User: Which surface does this antibody Fv cover on its target, a PhnA protein N-terminal proteobacterial domain-containing protein from the PVC group?

Target: MSTGFQGKFHRQNMLSRFAKDLVRRSRSHCELCEKNGVKLDVYELPPLEKEPFVDGCIFICDDCRKQIIEPKKMIPSDWRCLNNALYSEVPAVQAMSFRLLRRLVKKDERWAEELLENAYLDPEVEEWANAAE

Starting Fv: VH: EVQLVQSGAEVKKPGESLKISCKGSGYTFTKYVIGWVRQMPGKGLEWMGIIIIDKSETRYSPSFQGQVTISADKSISTAYLQWSSLKASDTAMYYCARIPHANKSFDLWGRGTLVTVSS VL: QSVLTQPPSVSGAPGQRVTISCTGSSSDTEDLPPVHWYQQLPGTAPKLLIYGNNKRPSGVPDRFSGSKSGTSASLAITGLQAEDEADYYCQSLDVSLKGGFVFGTGTKVTVL

A model of the two together, with the target as the first chain:
């Protein structure tokens, strides 16, 4: 992974090239909360690969992004959408949903614990979910 | 061809044991869940239980917990539904179905095994 | 244990539109998990018709469509044809049970 200012700028340019594919994949909806009619942006799931790839990304609204980046400001009631997102056909969305549910369990959300107990992801997706956080 | 092949119809008496089978072919058996569904004559679909093949883990509907045993043999891509002692009320059609981990739909169904239990 | 309630029957003439509702428990504060729909033609096994609320598997005509809002889901059949006469079931996860599933009560569609 490139470091410094030039590497960050170069990576952002590559991510912007995914936008057309991500708009199509998401049907212009936030891939977590399904909100439409709002600005959506690329979010790369950690751990970051040397080169970004579209299947390692999710396409989400600003409200979801802010809560992902600042876990202490997470509002549990905003995340009932994970009832749907955990069952997405997009592996990155599944992996991120799994991680978000684990955060909610740490915040004593019983409904999140029940969803995790019912989750049986493909082994590769579960490994990805566990690789960070 | 992707399919689930169920064992043939059964005619049994109350108190007898029974084990019916569901063989998956044309796909990677261990990447899916197998569910069992009962349909009593003229009635709707009732979820009985599942086996998560790659974990060898079973889960049962409360109505069927302790009433049946679900198992699988990975080496021959086959799931089983088993009774130790049949009752007349067990007369029904029994379907197996494949369930993808991601969306939890029943995306492929066997043709069913008719079980008739009468004196 | 959750219940998904459907009307026992609906009917329509050829070419008309019919809808089938699928309604979860009376708790208005809980969204349904993804809803799937199955068609069971007389004497046959069920077949997946709609998954993930509104997605069609390959081979399912686009006159079948699904939607979900809150605790309710709906299947719509437009351009109703005689071959659509069947029983229809919704299905979702039963979040009150570990690893649980629930099928709707079923709806018989009659083509007049």
């Amino acid at each position: 992974m490139s470091t410094g200012f030039q590497g960050k700028f170069h990576r952002q340019n590559m991510l912007s090239r995914f936008a057309k594919d991500l708009v199509r994949r998401s049907r212009s909806h936030c891939e977590l909360c399904e909100k439409n009619g709002v600005k959506l942006d690329v979010y790369e799931l950690p751990p970051l690969e040397k080169e970004p790839f579209v299947d390692g990304c999710i396409f989400i609204c600003d409200d979801c992004r802010k809560q992902i980046i600042e876990p202490k400001k997470m509002i549990p009631s905003d995340w009932r959408c994970l009832n749907n997102a955990l069952y997405s056909e997009v592996p990155a969305v599944q992996a991120m949903s799994f991680r978000l549910l684990r955060r909610l369990v740490k915040k004593d959300e019983r409904w999140a614990e029940e969803l995790l107990e019912n989750a049986y992801l493909d082994p590769e997706v579960e490994e990805w979910a566990n690789a960070a956080e | 061809e992707v399919q689930l092949v169920q064992s043939g119809a059964e005619v049994k008496k109350p108190g007898e044991s029974l084990k019916i089978s569901c063989k998956g072919s044309g796909y990677t058996f261990t990447k899916y869940v197998i569910g069992w569904v009962r349909q009593m004559p003229g009635k709707g679909l009732e979820w009985m239980g599942i086996i998560i093949i790659d974990k060898s883990e079973t889960r049962y509907s409360p109505s069927f917990q302790g009433q049946v045993t679900i198992s699988a043999d990975k080496s021959i891509s086959t799931a089983y539904l088993q009774w130790s002692s049949l009752k007349a009320s067990d007369t029904a059609m029994y379907y197996c179905a494949r369930i993808p981990h991601a969306n939890k739909s029943f995306d492929l169904w066997g043709r069913g095994t008719l079980v008739t239990v009468s004196s | 244990q959750s219940v998904l309630t459907q009307p026992p029957s609906v009917s329509g003439a050829p070419g008309q539109r019919v809808t089938i509702s699928c309604t979860g428990s009376s708790s208005d504060t809980e969204d349904l998990p993804p809803v799937h729909w199955y068609q069971q033609l007389p004497g046959t096994a069920p077949k997946l018709l709609i998954y993930g609320n509104n997605k069609r598997p390959s081979g399912v005509p686009d006159r079948f469509s699904g939607s979900k809002s809150g605790t309710s889901a709906s299947l719509a059949i437009t351009g109703l044809q005689a071959e659509d006469e069947a029983d229809y079931y919704c299905q979702s996860l039963d979040v009150s049970l570990k690893g649980g599933f629930v099928f709707g009560t079923g709806t018989k569609v009659t083509v007049l």

Expert: It covers helical stretches around Tyr87 and Asn118, and the loop carrying Tyr120. All structures and binding effects here are computed predictions, not measurements. Binder residues carry H: or L: for the heavy or light chain, target residues have no prefix, and numbering is sequential along each chain.

User: What does L:Pro33→Ser + L:Pro34→Gly do?

Expert: It scores far below the start. In CDR-L1, L:Pro34 rests against Asn84 and Tyr87, while L:Pro33 grazes Asn83 and Asn84. The variant has no reliable pose. Losing both prolines may loosen the loop, but neither substitution can be blamed alone.

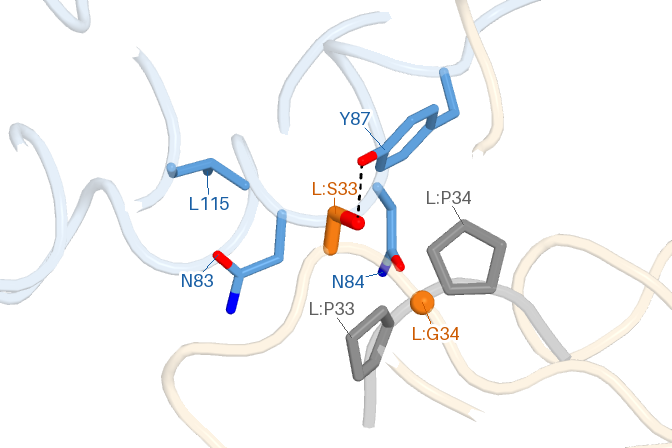
L:Pro33→Ser + L:Pro34→Gly near Asn83, Asn84 and Tyr87, with old side chains gray, new ones orange and target residues blue. Only one of the repeated predictions is pictured each time, with dashes for its possible hydrogen bonds; the text goes by what most predictions agree on, which may be fewer bonds.

User: And L:Gly99→Ser?

Expert: This scores below the start. The CDR-L3 backbone still hydrogen-bonds to Asn118, and serine adds contact with Tyr120, but L:Tyr51 loses its packing against Glu89. A side chain here may shift the fit.

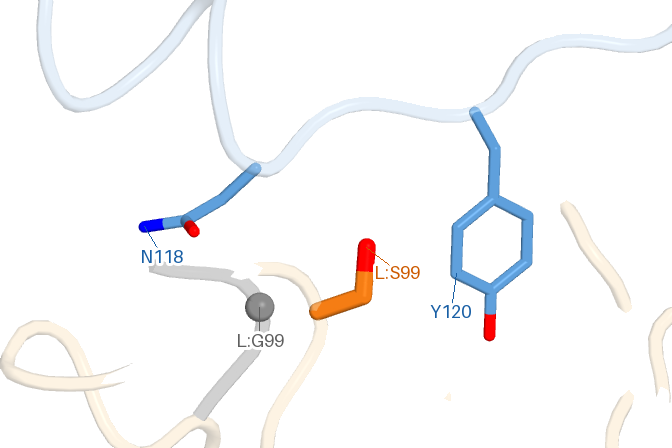
L:Gly99→Ser beside Asn118 and Tyr120.

User: What about H:Ile52→Leu + L:Tyr51→Thr?

Expert: The pair scores below the start. Leucine still meets Tyr120, but threonine hardly reaches Glu89, which the framework tyrosine both hydrogen-bonds to and lies against. The H:Lys55 salt bridge to Glu126 also goes. The shorter threonine is a plausible cause, though it is not tested alone.

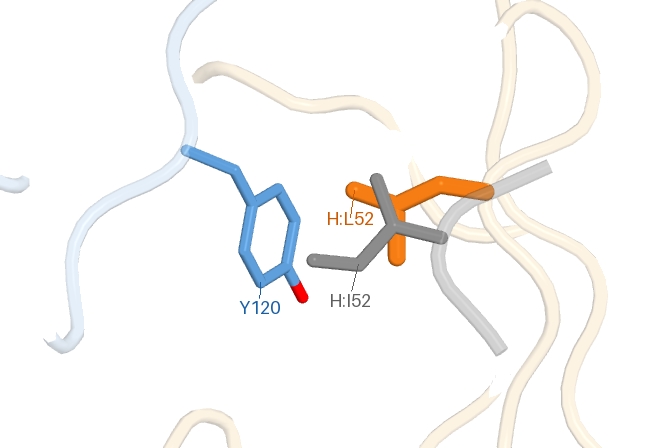
H:Ile52→Leu beside Tyr120.

User: How does H:Ile50→Tyr fare?

Expert: It scores far below the start. This CDR-H2 isoleucine cradles Tyr120 together with H:Val33 and H:Ile52. A bulky ring probably crowds that nonpolar site, although there is no dependable pose to confirm it.

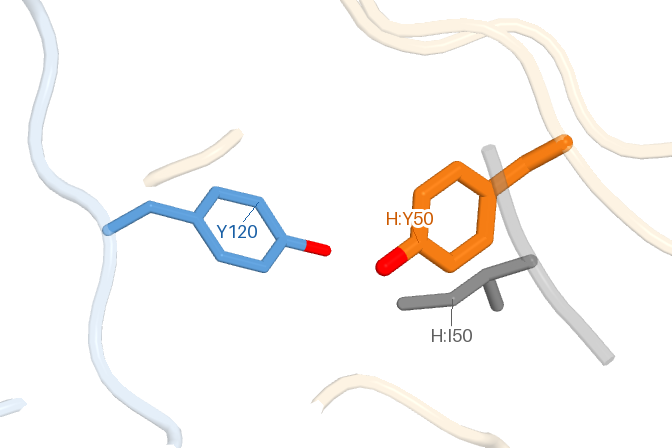
H:Ile50→Tyr beside Tyr120.

User: And H:Asp54→Ser?

Expert: It scores about level with the start and is not kept. Either CDR-H2 side chain only brushes Pro123, so the charge seems unimportant here. A new backbone hydrogen bond from L:Asp31 to Asn83 brings no evident benefit.

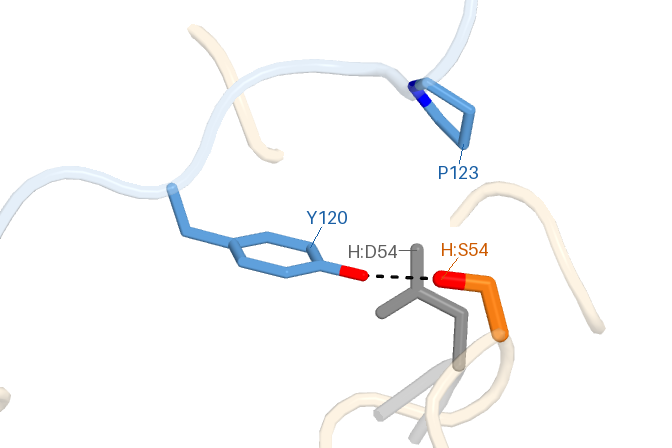
H:Asp54→Ser near Tyr120 and Pro123.

User: What happens with L:Pro34→Arg?

Expert: The design scores far below the start. A long, charged side chain replaces the compact ring against Asn84 and Tyr87, and no trustworthy pose emerges. Both trials removing this proline suggest that its shape or rigidity matters.

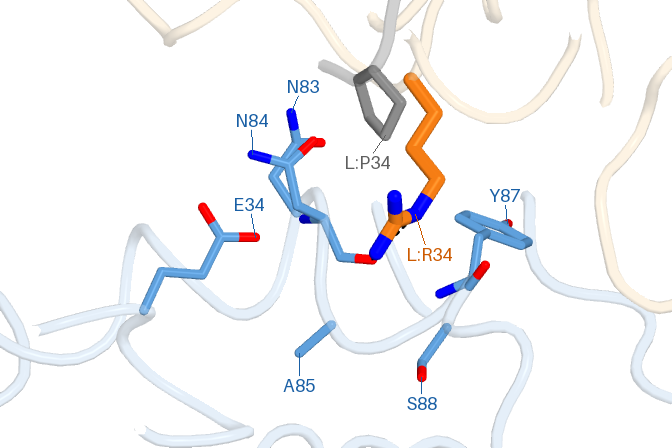
L:Pro34→Arg near Asn83, Asn84 and Tyr87.

User: What about H:His101→Tyr + H:Ala102→Ser + H:Asn103→Gly + L:Leu97→Lys?

Expert: Together they score about even with the start, which stays the best design so far. In CDR-H3, tyrosine lies along Tyr120, Leu121 and Asp122 but lacks histidine's hydrogen bonds to Asp122 and the Leu121 backbone. Serine gains a bond to Gln94, and glycine bonds backbone to backbone with Tyr87. Lysine, like leucine, only skims Asn118, while L:Glu30 gains a salt bridge to Arg80. The gains and losses may cancel.

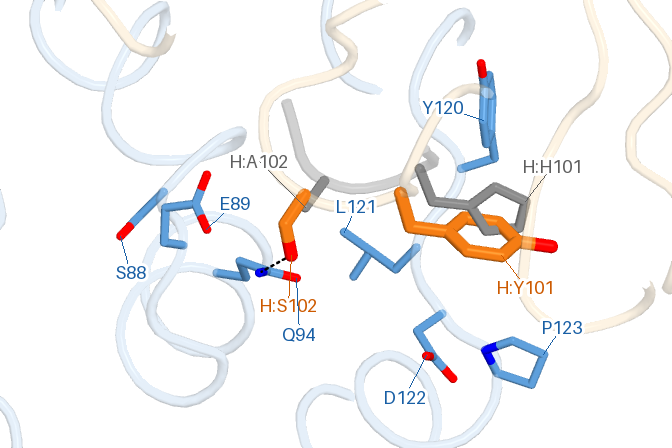
H:His101→Tyr + H:Ala102→Ser near Gln94, Tyr120, Leu121 and Asp122.

User: And L:Val95→Leu?

Expert: This scores above the start and becomes the best design so far. Valine in CDR-L3 has no stable contact, whereas leucine reaches Leu115 and Asn118. L:Asp31 and L:Asn53 gain hydrogen bonds to Asn83 and Asn84, respectively. The longer nonpolar reach and these bonds apparently outweigh losing the H:Lys55 salt bridge and the H:His101 bond to Leu121.

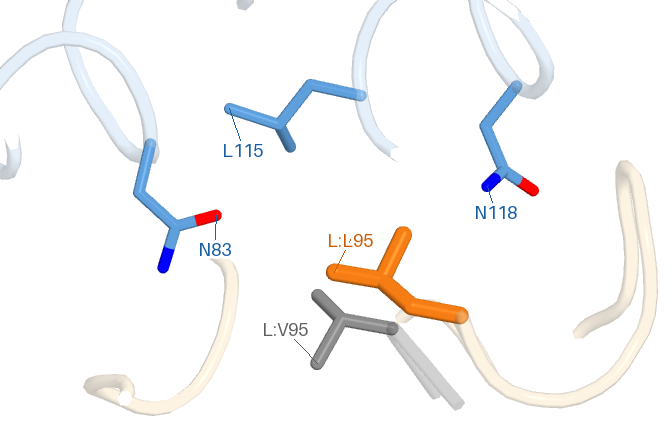
L:Val95→Leu near Asn83, Leu115 and Asn118.

User: How does H:Ala102→Ile do on that design?

Expert: It scores below the best design so far. Alanine touches the target only lightly; isoleucine presses against Glu89, and its backbone bonds to Gln94. However, hydrogen bonds from H:His101 to Asp122, H:Asn103 to Glu89 and L:Asn53 to Asn84 disappear. The branched bulk may displace its neighbors.

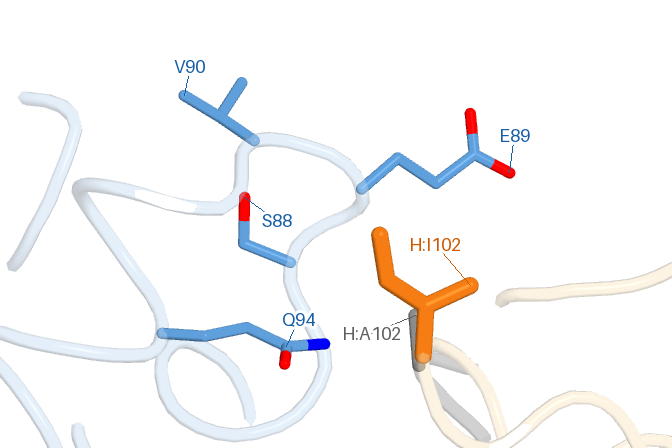
H:Ala102→Ile near Ser88, Glu89 and Gln94.

User: What about H:His101→Arg + L:Asp31→Glu?

Expert: The pair scores above the best design so far and is carried forward. Arginine trades histidine's bond to Asp122 for bonds to the Tyr120 and Leu121 backbone, and extends the packing to Pro123. Glutamate keeps the backbone bond to Asn83 and adds a bond to Asn84. Elsewhere, H:Lys104 gains one to the Ala119 backbone. Longer reach may help at both substituted sites, but their shares cannot be separated.

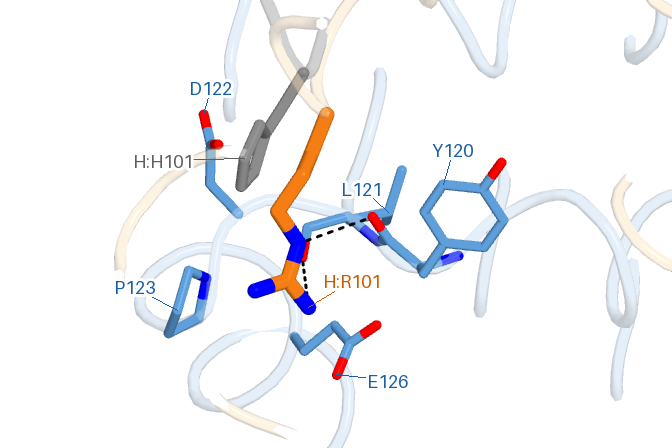
H:His101→Arg along Tyr120, Leu121, Asp122 and Pro123.

User: And H:Ala102→Ser by itself?

Expert: Serine scores above the best design so far and stays. Both residues make the same backbone hydrogen bond to Gln94, so the contacts do not explain the gain.

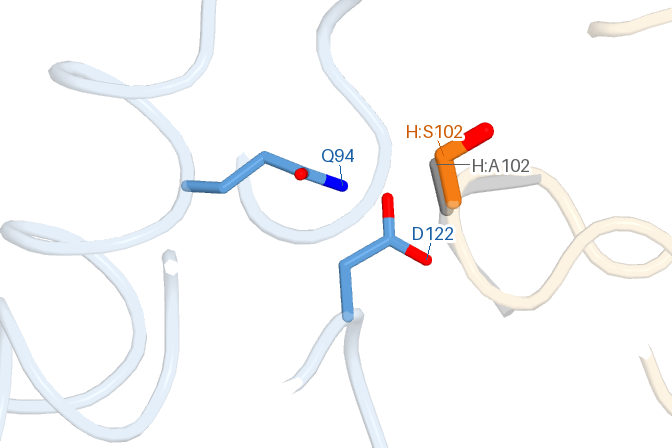
H:Ala102→Ser near Gln94 and Asp122.

User: What comes of H:Ile99→Val + L:Glu30→Gly + L:Pro33→Leu + L:Gly100→Ala?

Expert: This set scores above the best design so far, and all are kept. Leucine settles against Asn83, which proline only grazes. L:Gly30 gives up a faint Arg80 contact, L:Ala100 loses glycine's backbone bond to Asn118, and neither residue at H:99 has a lasting contact. Elsewhere, H:Arg59 engages Asn118 and Tyr120, and L:Asp28 no longer sits near the like-charged Glu114, though backbone bonds to Asn83 go. Better packing and less repulsion could explain the result, with no single substitution isolated.

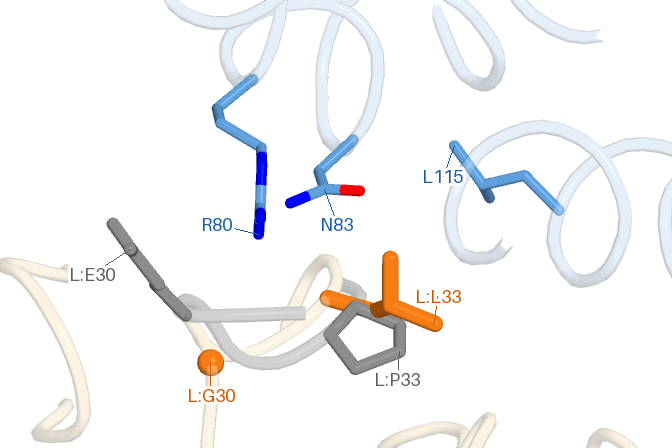
L:Pro33→Leu + L:Glu30→Gly near Arg80, Asn83 and Leu115.

User: And H:Ile52→Thr + H:Arg101→Met + L:Leu33→Ser + L:Phe101→Val?

Expert: That scores far below the best design so far. Threonine loses isoleucine's packing against Tyr120, and valine loses phenylalanine's light touch there. Methionine still lies against Tyr120 and Leu121 but cannot supply arginine's hydrogen bonds to their backbone. Serine scarcely reaches Asn83. The combined loss of support around Tyr120 is a likely cause.

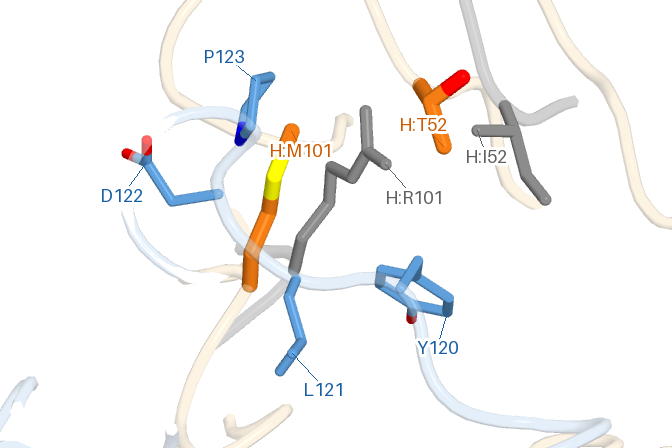
H:Arg101→Met + H:Ile52→Thr near Tyr120, Leu121 and Pro123.

User: What about H:Val33→Glu + H:Lys104→Gln + L:Leu33→Tyr + L:Leu95→Tyr?

Expert: The combination scores far below the best design so far. Both tyrosines touch more than the leucines do: L:Tyr33 adds Tyr87 and Leu115, while L:Tyr95 bonds to Tyr87 and adds Glu114 and Asn118. But glutamate in CDR-H1 largely loses valine's contact with Tyr120, and glutamine keeps Tyr87 while releasing Tyr120 and the Ala119 backbone. Charge in the nonpolar cradle may be costly, as may crowding by the new rings.

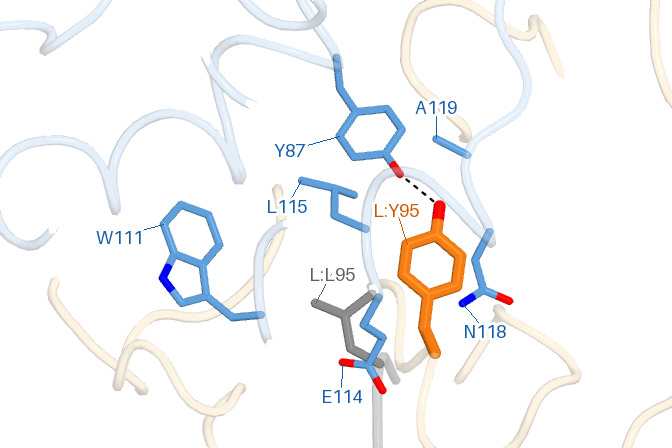
L:Leu95→Tyr near Tyr87, Glu114, Leu115 and Asn118.

User: How does L:Thr29→Gly fare?

Expert: It scores about level with the best design so far and is not adopted. Neither CDR-L1 residue holds a steady contact in this design, which fits the lack of change.

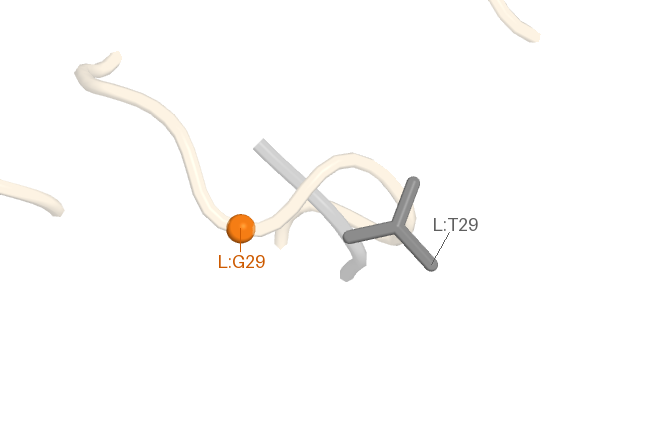
L:Thr29→Gly, with no target residue near enough to draw.

User: And H:Lys104→Arg + H:Phe106→Met + L:Leu33→Tyr + L:Phe101→Thr?

Expert: These score above the best design so far and are kept. Arginine retains lysine's packing against Tyr87 and Tyr120, and replaces its Ala119 bond with hydrogen bonds to Tyr87, Asn118 and Tyr120. Its flat, donor-rich guanidinium group plausibly suits this aromatic, polar site. Tyrosine keeps leucine's Asn83 contact and adds Leu115, while methionine and threonine make no stable contact. The L:Asp94 and L:Leu97 backbones gain bonds to Asn118 as H:Arg59 lets go. Credit belongs to the set, though it shows that L:Tyr33 can be accommodated.

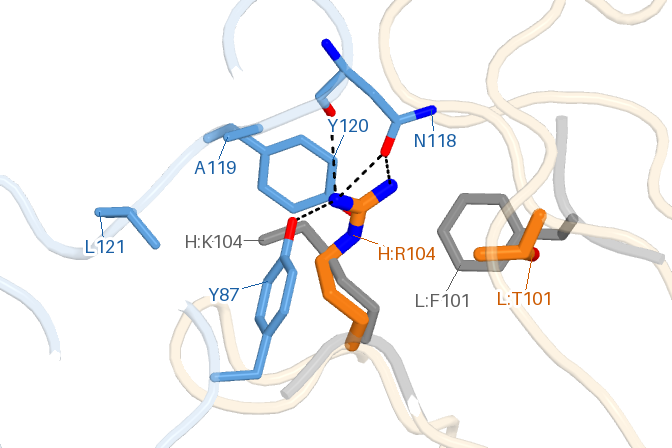
H:Lys104→Arg + L:Phe101→Thr near Tyr87, Asn118 and Tyr120.

User: Which design is best overall?

Expert: The one from that trial, which scores far above the start and has a confidently predicted interface. It carries H:Ile99→Val + H:His101→Arg + H:Ala102→Ser + H:Lys104→Arg + H:Phe106→Met + L:Glu30→Gly + L:Asp31→Glu + L:Pro33→Tyr + L:Val95→Leu + L:Gly100→Ala + L:Phe101→Thr.

Final Fv: VH: EVQLVQSGAEVKKPGESLKISCKGSGYTFTKYVIGWVRQMPGKGLEWMGIIIIDKSETRYSPSFQGQVTISADKSISTAYLQWSSLKASDTAMYYCARVPRSNRSMDLWGRGTLVTVSS VL: QSVLTQPPSVSGAPGQRVTISCTGSSSDTGELYPVHWYQQLPGTAPKLLIYGNNKRPSGVPDRFSGSKSGTSASLAITGLQAEDEADYYCQSLDLSLKGATVFGTGTKVTVL

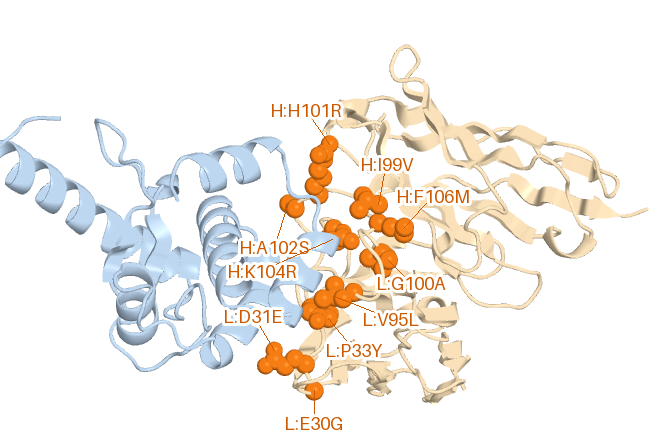
The whole final complex, with the target pale blue, the binder pale orange and side chains that differ from the start as orange spheres.

User: So what does this target want from a binder?

Expert: The predictions favor an aliphatic cradle for Tyr120, made of H:Val33, H:Ile50 and H:Ile52, with H:Arg101 along the Tyr120 loop and H:Arg104 linking Tyr87, Asn118 and Tyr120. On the light chain, they favor L:Pro34 against Tyr87, L:Leu95 against Leu115, a larger side chain at L:33 against Asn83, L:Tyr51 reaching Glu89, and CDR-L3 backbone bonds to Asn118. L:Leu95 and the small H:Ser102 are supported by single substitutions, while the other gains come in groups.

They disfavor tyrosine at H:50, isoleucine at H:102, serine at L:99, replacing L:Pro34, and combinations that make the Tyr120 cradle polar. Extra contact at one position is no guarantee of stronger predicted binding, because it can cost contacts elsewhere.